# Editing a minibinder against a viral cysteine peptidase

The target is a papain-like cysteine peptidase from Megamimivirinae, possibly one domain of the full protein.

Target sequence: MKNIVSLGIGCGVAIYLEKLEMRQEAYPFDYIWCQNLKNLNHILSDDFKIFLDKSYYIKINQDDPNRIHHKYYNNLEDNFNALFAHHNIFDEKVYKSFERRIERFYGLKNKNNIFITFIIDYDNNSNSIINEYYNTVSIMKNKGFNDSQFILVIISKGDKSFLKLIEENNMHKIYVFTYKNTYGCGLFEGEDDEIISDFFKKLL

Starting binder sequence: MKLSIEEIMFRILDLVVKKIDSDDDDSSDSGFDLSDLTTDEGLSLFFPGQDVSVSDFSPTFLEFIRKNARR

In silico complex, binder last:
């Protein structure tokens, strides 16, 4: 069984890996919200330095203890979309868990893994997303992940459910996925759920 | 204050994620049965004063919660 790991940008990849019983270990991008690929790329570029810097953590939403913003990666006027969307990072056990997740992530260097990134194309600007993803792959390759495979799924709402491969080379694959039904909390419905679930199962 | 259905679903997902995304076995349940979050009675107890029903949630979300409530 190949090791399949979420490379963000939100919780959708980890959710589907969990739903399909394909998730064995916690990794740092599981169940967090990077907001965009530029943030993901910055986290990777500085080796999680400011990601782990407690001086950047800020509690905006006082009613949800597991929603902690990051002064660098988040829009602080948005009280809902926080980098630590499901974890009270102020809890020392949680912080230590993220340190272990990051160590485990870097332990995947020089191994054959599959890294999957989901991103929703709200602005119908897939070229901008693809260009930034080339930077993601380049960063990962330069950090010793050049034996791994990289998959981007660009997600948008449409009239029909389909998944289409639009680019492939020896390092990465890029898909467009169109969903027609309800989508929320990283989960698709009906035919959309069936198509994306089948995509994951075929990776085995 | 009044939460949107999306905010309620996200908070439920947060509880499930704590259970399934633990790197440490010391995570304890809150003493609340997570399967209760798939019933109107349980939603009323956990989200008092909110206008929410199980019928507001998608089938895939409910299935995901039910599956992971027992882990």
């Amino acid at each position: 069984m190949k090791n399949i790991v979420s490379l963000g940008i939100g919780c959708g990849v980890a959710i589907y890996l969990e739903k399909l019983e394909m998730r064995q270990e916690a990794y740092p991008f599981d169940y967090i919200w990077c907001q965009n690929l530029k943030n993901l790329n910055h986290i990777l570029s500085d080796d999680f330095k400011i990601f782990l810097d407690k001086s950047y953590y800020i509690k905006i939403n006082q009613d949800d203890p597991n929603r902690i913003h990051h002064k660098y990666y988040n829009n602080l006027e948005d009280n809902f979309n926080a980098l630590f969307a499901h974890h009270n990072i102020f809890d020392e056990k949680v912080y230590k868990s993220f340190e272990r997740r990051i160590e485990r992530f870097y332990g995947l260097k020089n191994k054959n893994n599959i890294f999957i990134t989901f991103i929703i194309d709200y602005d119908n600007n897939s070229n901008s997303i693809i260009n930034e993803y080339y930077n993601t792959v380049s960063i990962m390759k330069n950090k010793g992940f050049n034996d791994s495979q990289f998959i981007l799924v660009i997600i948008s709402k449409g009239d029909k459910s389909f998944l289409k491969l639009i680019e492939e080379n020896n390092m990465h694959k890029i898909y467009v996925f169109t969903y027609k039904n309800t989508y929320g909390c990283g989960l698709f419905e009906g035919e959309d759920d069936e198509i994306i679930s089948d995509f994951f199962k075929k990776l085995l | 204050m009044k939460l949107s259905i999306e905010e309620i679903m996200f908070r439920i997902l947060d509880l499930v994620v704590k259970k399934i995304d633990s790197d440490d076995d010391d995570s304890s349940d809150s003493g609340f049965d997570l399967s209760d979050l798939t019933t109107d009675e349980g939603l009323s107890l956990f989200f008092p004063g909110q206008d929410v029903s199980v019928s507001d949630f998608s089938p895939t979300f409910l299935e995901f919660i039910r599956k992971n409530a027992r882990r």

Every structure and every verdict on binding here comes from computation, not measurement.

## Helix 1 and the far end of helix 4

The first mutant carries V17I, and its predicted binding improves. In helix 1 of the binder, V17 rests against the target's Y31 and H86. Isoleucine keeps both partners, and the binder's nearby L13 gains a contact with target C185. One extra carbon probably fills the space beside the two rings more snugly. This mutant becomes the running best.

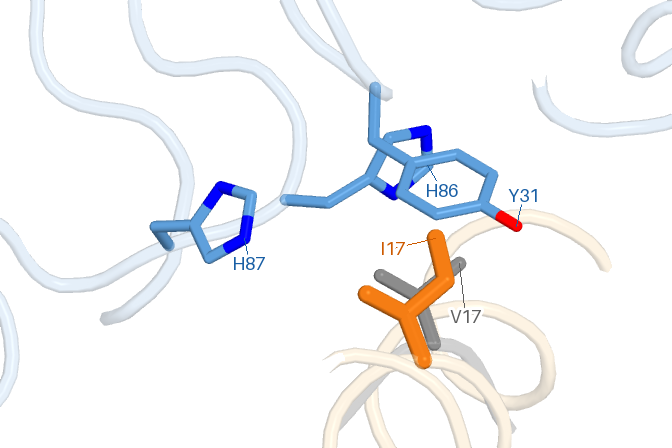
V17I beside target Y31, H86 and H87, with the old side chain in gray, the new one in orange and the target's residues in blue. Only one of the repeated predictions is pictured each time, with dashes for its possible hydrogen bonds; the text follows the consensus of the predictions, so the two can differ.

M9V+K67Y+N68Y likely makes the binder looser than the running best. Valine at position 9 still touches target C185. In helix 4, K67 gives up a salt bridge to target E21 and a hydrogen bond to the backbone of target K19, leaving tyrosine with a hydrogen bond to E21. Y68 packs against and hydrogen-bonds to target E18, which asparagine only grazes. The lost charge pair may outweigh that gain, but the three effects cannot be separated, and none of the edits is kept.

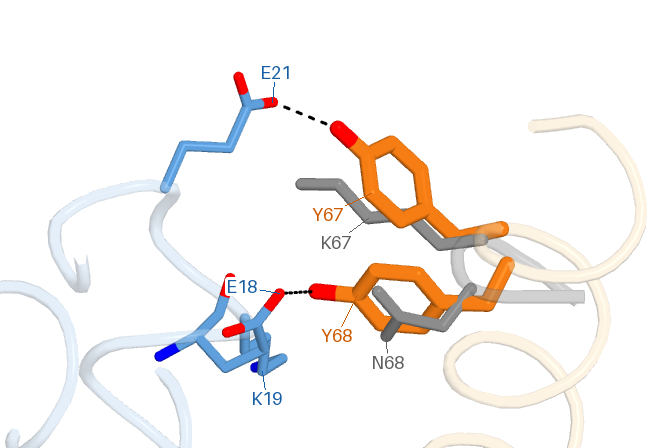
K67Y and N68Y with target E18, K19 and E21.

Adding M9W to the running best should weaken binding. Tryptophan lies against target C185 just as methionine does, so its large ring finds no new partner. Meanwhile the binder's T60 trades packing on target E189 and D193 for L187. The contacts do not clearly explain the loss, though a rigid ring may fit less easily than a flexible chain. M9 stays.

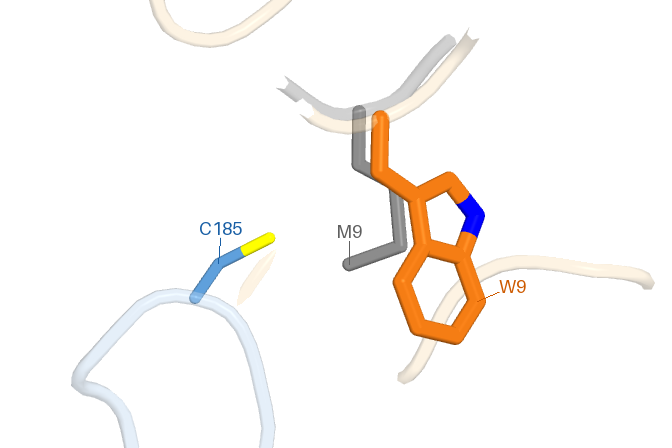
M9W next to target C185.

With F10S in place, predicted binding falls. The binder's F10 spreads its ring across target F80, H86 and C185. Serine adds a hydrogen bond to target R67 but retains only F80 from that group, and the binder's D14 loses its salt bridge to R67. A small hydroxyl seems a poor substitute for a broad, flat surface, and the edit is dropped.

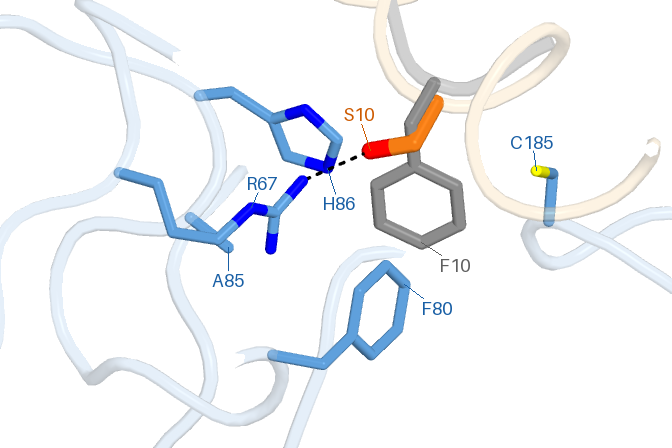
F10S among target R67, F80, A85, H86 and C185.

Binding after M9L is predicted to deteriorate. Leucine is about as large and as hydrophobic as methionine, yet it scarcely reaches target C185. Taken with the tryptophan result, this suggests that shape matters here: methionine's slender, unbranched chain can extend to the cysteine without adding bulk. The running best still carries V17I alone.

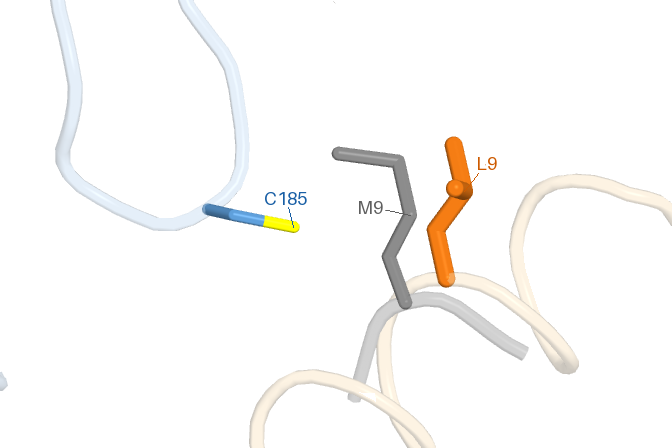
M9L and target C185.

## The centre of the interface and its polar edges

F10S+I17S+T60D likely makes a far looser binder. The model cannot place this mutant on the target with confidence, so only the original contacts can be read. The two serines remove the side chains that cover target F80, H86, C185 and Y31. The binder's T60 hydrogen-bonds to target E189 and the backbone of F188, close to D193, and an aspartate could be repelled in so acidic a spot. F10S is unfavorable alone, but the share of each edit is unknown, and all are discarded.

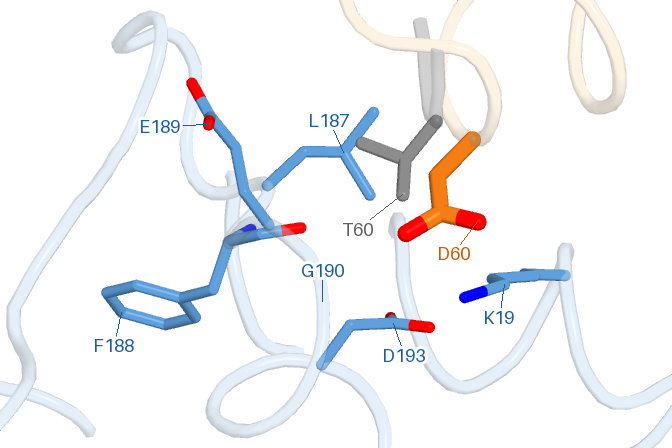
T60D with target K19, L187, F188, E189, G190 and D193.

Adding E7Y+D24E+N68D should leave binding about the same. Y7 keeps the glutamate's contact with target F80 and adds a hydrogen bond to target D64. In the binder's acidic loop, however, E24 loses the salt bridge that aspartate makes with target K93. D68 brings a negative charge close to target E18, and the binder's neighboring K67 loses its bonds to K19 and E21. Gains and losses may cancel, and the running best is unchanged.

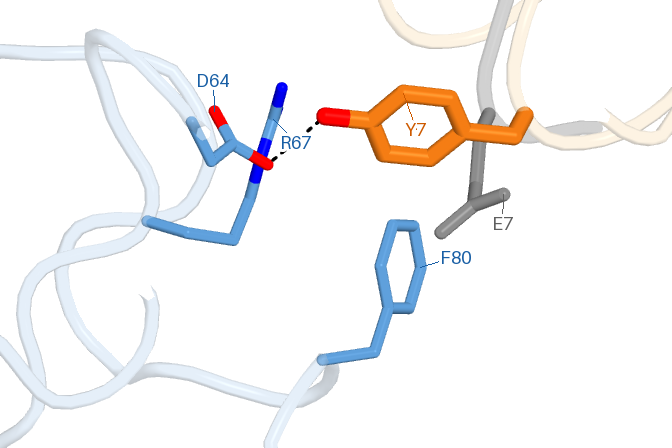
E7Y near target D64, R67 and F80.

With E7W+I17F+K67R in place, predicted binding falls sharply. W7 contacts target F80, as the glutamate does. F17 keeps target Y31 and H86 and also reaches I15, but its ring may crowd a site that suits isoleucine. R67 in the binder keeps the positive charge of lysine yet loses both the salt bridge to target E21 and the hydrogen bond to the K19 backbone. No single edit can be blamed, and the set is left behind.

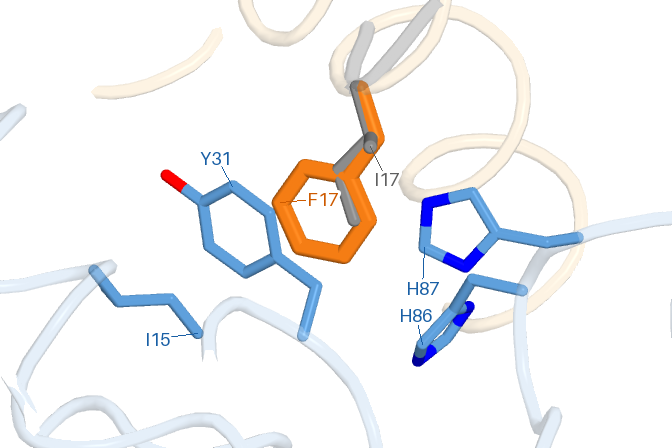
I17F among target I15, Y31, H86 and H87.

Predicted binding improves after D14S. The binder's D14 looks well connected, with hydrogen bonds to target N66 and H86 and a salt bridge to R67, but it also sits near the negative charge of target D64. Serine removes that repulsion, keeps the hydrogen bond to H86 and packs against N66 and H86.

The binder's E7 now pairs with target R67, although it too comes near D64, and the binder's R11 gains contact with target D63. A small, neutral side chain probably suits this mix of charges better, even at the cost of two hydrogen bonds from the binder's I20 and D21. D14S joins V17I in the running best.

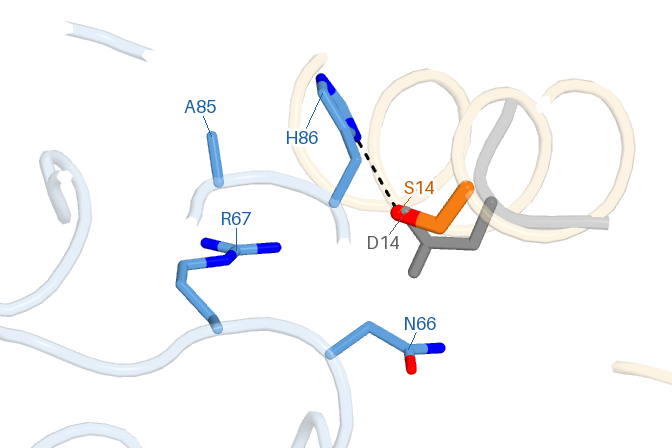
D14S with target N66, R67, A85 and H86.

## The face of helix 1 toward the target's loops

R11N likely makes the binder much looser than the running best. The binder's R11 lies along target D63 and D64, where a long, positive side chain is plausibly welcome despite the nearby target R67. The shorter, neutral asparagine only brushes D64, and the binder's E7 loses its salt bridge to R67. Arginine may be holding this cluster of charges together, and it stays.

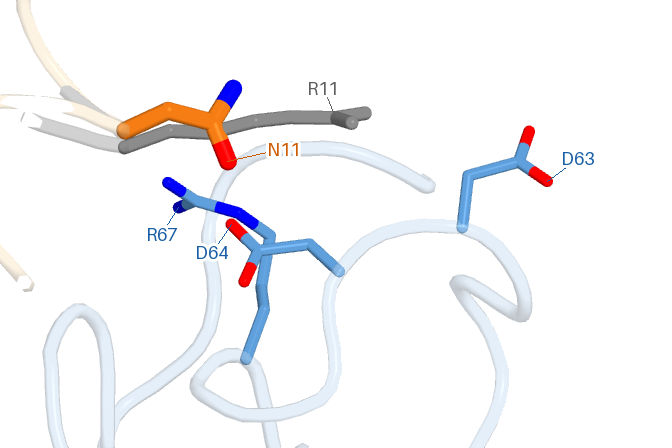
R11N near target D63, D64 and R67.

Adding F10I+L13Y+P59L should make binding far weaker. Of the target residues that F10 covers here, R67, F80, A85 and H86, isoleucine retains only F80. Y13 keeps the leucine's partners, target I15, H86 and C185, and adds contact with C11 and a hydrogen bond to the C185 backbone. L59 loses the proline's faint contact with target E189.

Removing the ring at position 10 is a plausible cause, in line with F10S, though the bulk of Y13 could also contribute. None of these edits is carried forward.

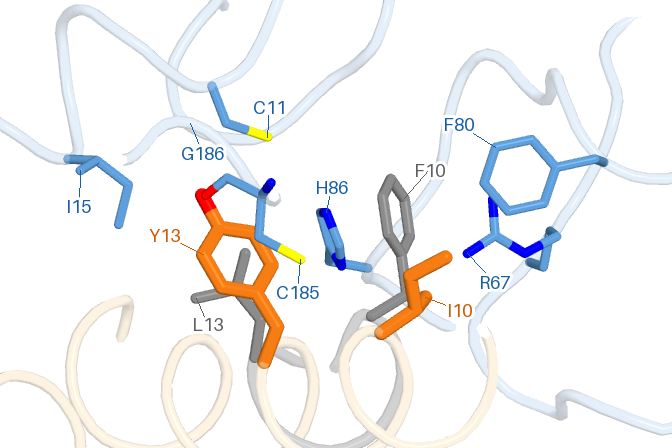
L13Y and F10I with target C11, I15, R67, F80, H86, C185 and G186.

With E6L+M9Q+D25G in place, binding is expected to fall. L6 touches target F80 as the glutamate does, and G25 gives up only a marginal contact with target K93. Q9 is flexible but polar, and it hardly meets target C185. That echoes M9L, although the other two edits may play a part. The running best stands.

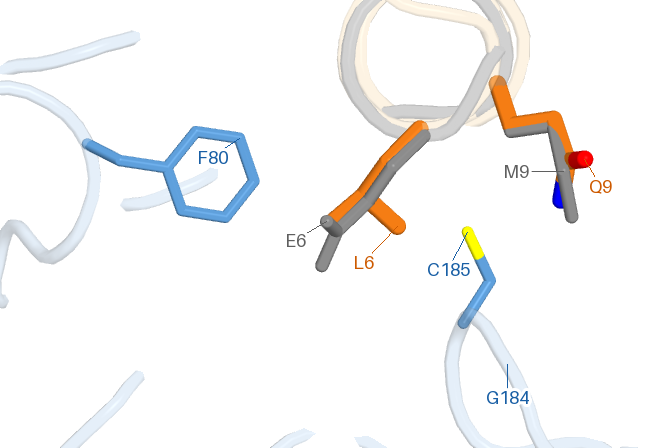
E6L and M9Q near target F80, G184 and C185.

## Hydrogen bonds along helices 1 and 4

Predicted binding improves after F10H+D33E+N68K. H10 keeps a flat ring against target R67, F80, A85 and H86, and adds hydrogen bonds to R67 and the A85 backbone. It thus combines the coverage of phenylalanine with the polarity that serine offers. K68 turns a glancing contact with target E18 into packing, a salt bridge and a hydrogen bond to its backbone. Position 33 has no steady contact with the target before or after.

H10 and K68 are both plausible sources of the gain, but neither is tested alone. All three edits enter the running best.

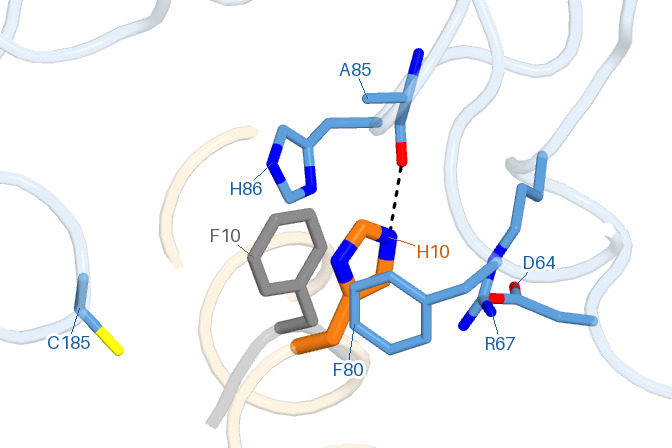
F10H among target D64, R67, F80, A85, H86 and C185.

S14I likely makes a far looser binder. Isoleucine packs against target N66 and H86 but cannot make the hydrogen bond to H86 that both serine and aspartate form. Further along helix 1, the binder's E6 and H10 lose target F80, and M9 loses C185. The bulkier, branched side chain may be pushing this part of the helix away from the target, so S14 is retained.

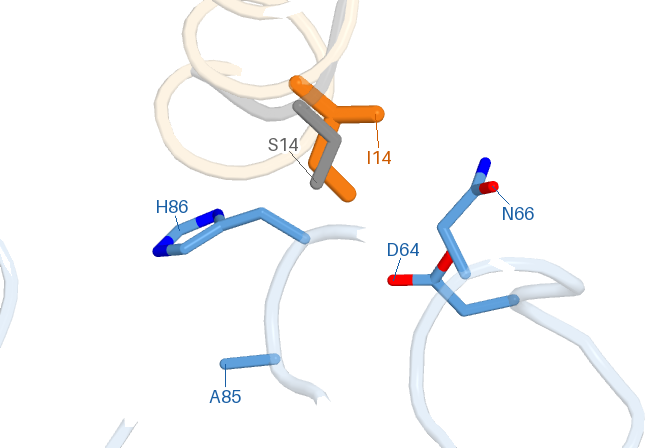
S14I with target D64, N66, A85 and H86.

Adding I20P+D26E+T60S should weaken binding greatly. The binder's I20 packs against target E18 and hydrogen-bonds through its backbone to target R23. Proline makes neither contact and may distort the end of helix 1. E26 loses a faint contact with target K93, while S60 keeps the threonine's hydrogen bonds to target F188 and E189 but no longer packs against L187. Proline is the likeliest culprit, though it is not isolated, and the edits are dropped.

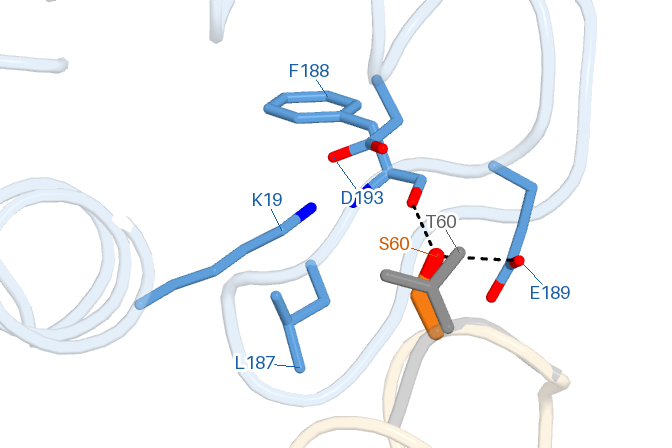
T60S with target K19, L187, F188, E189 and D193.

## The whole interface

The best design overall carries F10H+D14S+V17I+D33E+N68K. It is predicted to bind far better than the starting binder, and its modelled interface is confident.

Final binder sequence: MKLSIEEIMHRILSLVIKKIDSDDDDSSDSGFELSDLTTDEGLSLFFPGQDVSVSDFSPTFLEFIRKKARR

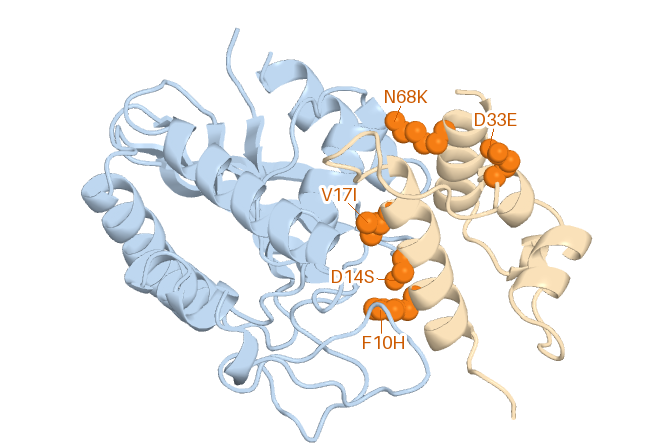
The final complex, with the target in pale blue, the binder in pale orange and the side chains that differ from the start as orange spheres.

The predictions favor a helix 1 that fits closely around target H86. Binder position 10 does best with a flat ring spanning target R67, F80, A85 and H86, and histidine adds hydrogen bonds there. Position 14 favors a small, neutral hydrogen-bonding residue, position 17 isoleucine against target Y31 and H86, and position 9 methionine against target C185. Arginine at position 11 suits target D63 and D64.

Beyond that helix, the best model pairs the binder's D21 and D23 with target R23, R100, R101 and R104. In helix 4, T60 hydrogen-bonds to target F188 and E189, F61 and F64 cover target L187, and K68 complements target E18. These positions are less firmly established, since none is edited alone.

The predictions argue against losing the ring at position 10, replacing M9 with leucine or tryptophan, swapping R11 for a short neutral residue, or putting hydrophobic bulk at position 14. On evidence from combined edits only, they also discourage serine or phenylalanine at 17, proline at 20 and an acid at 60.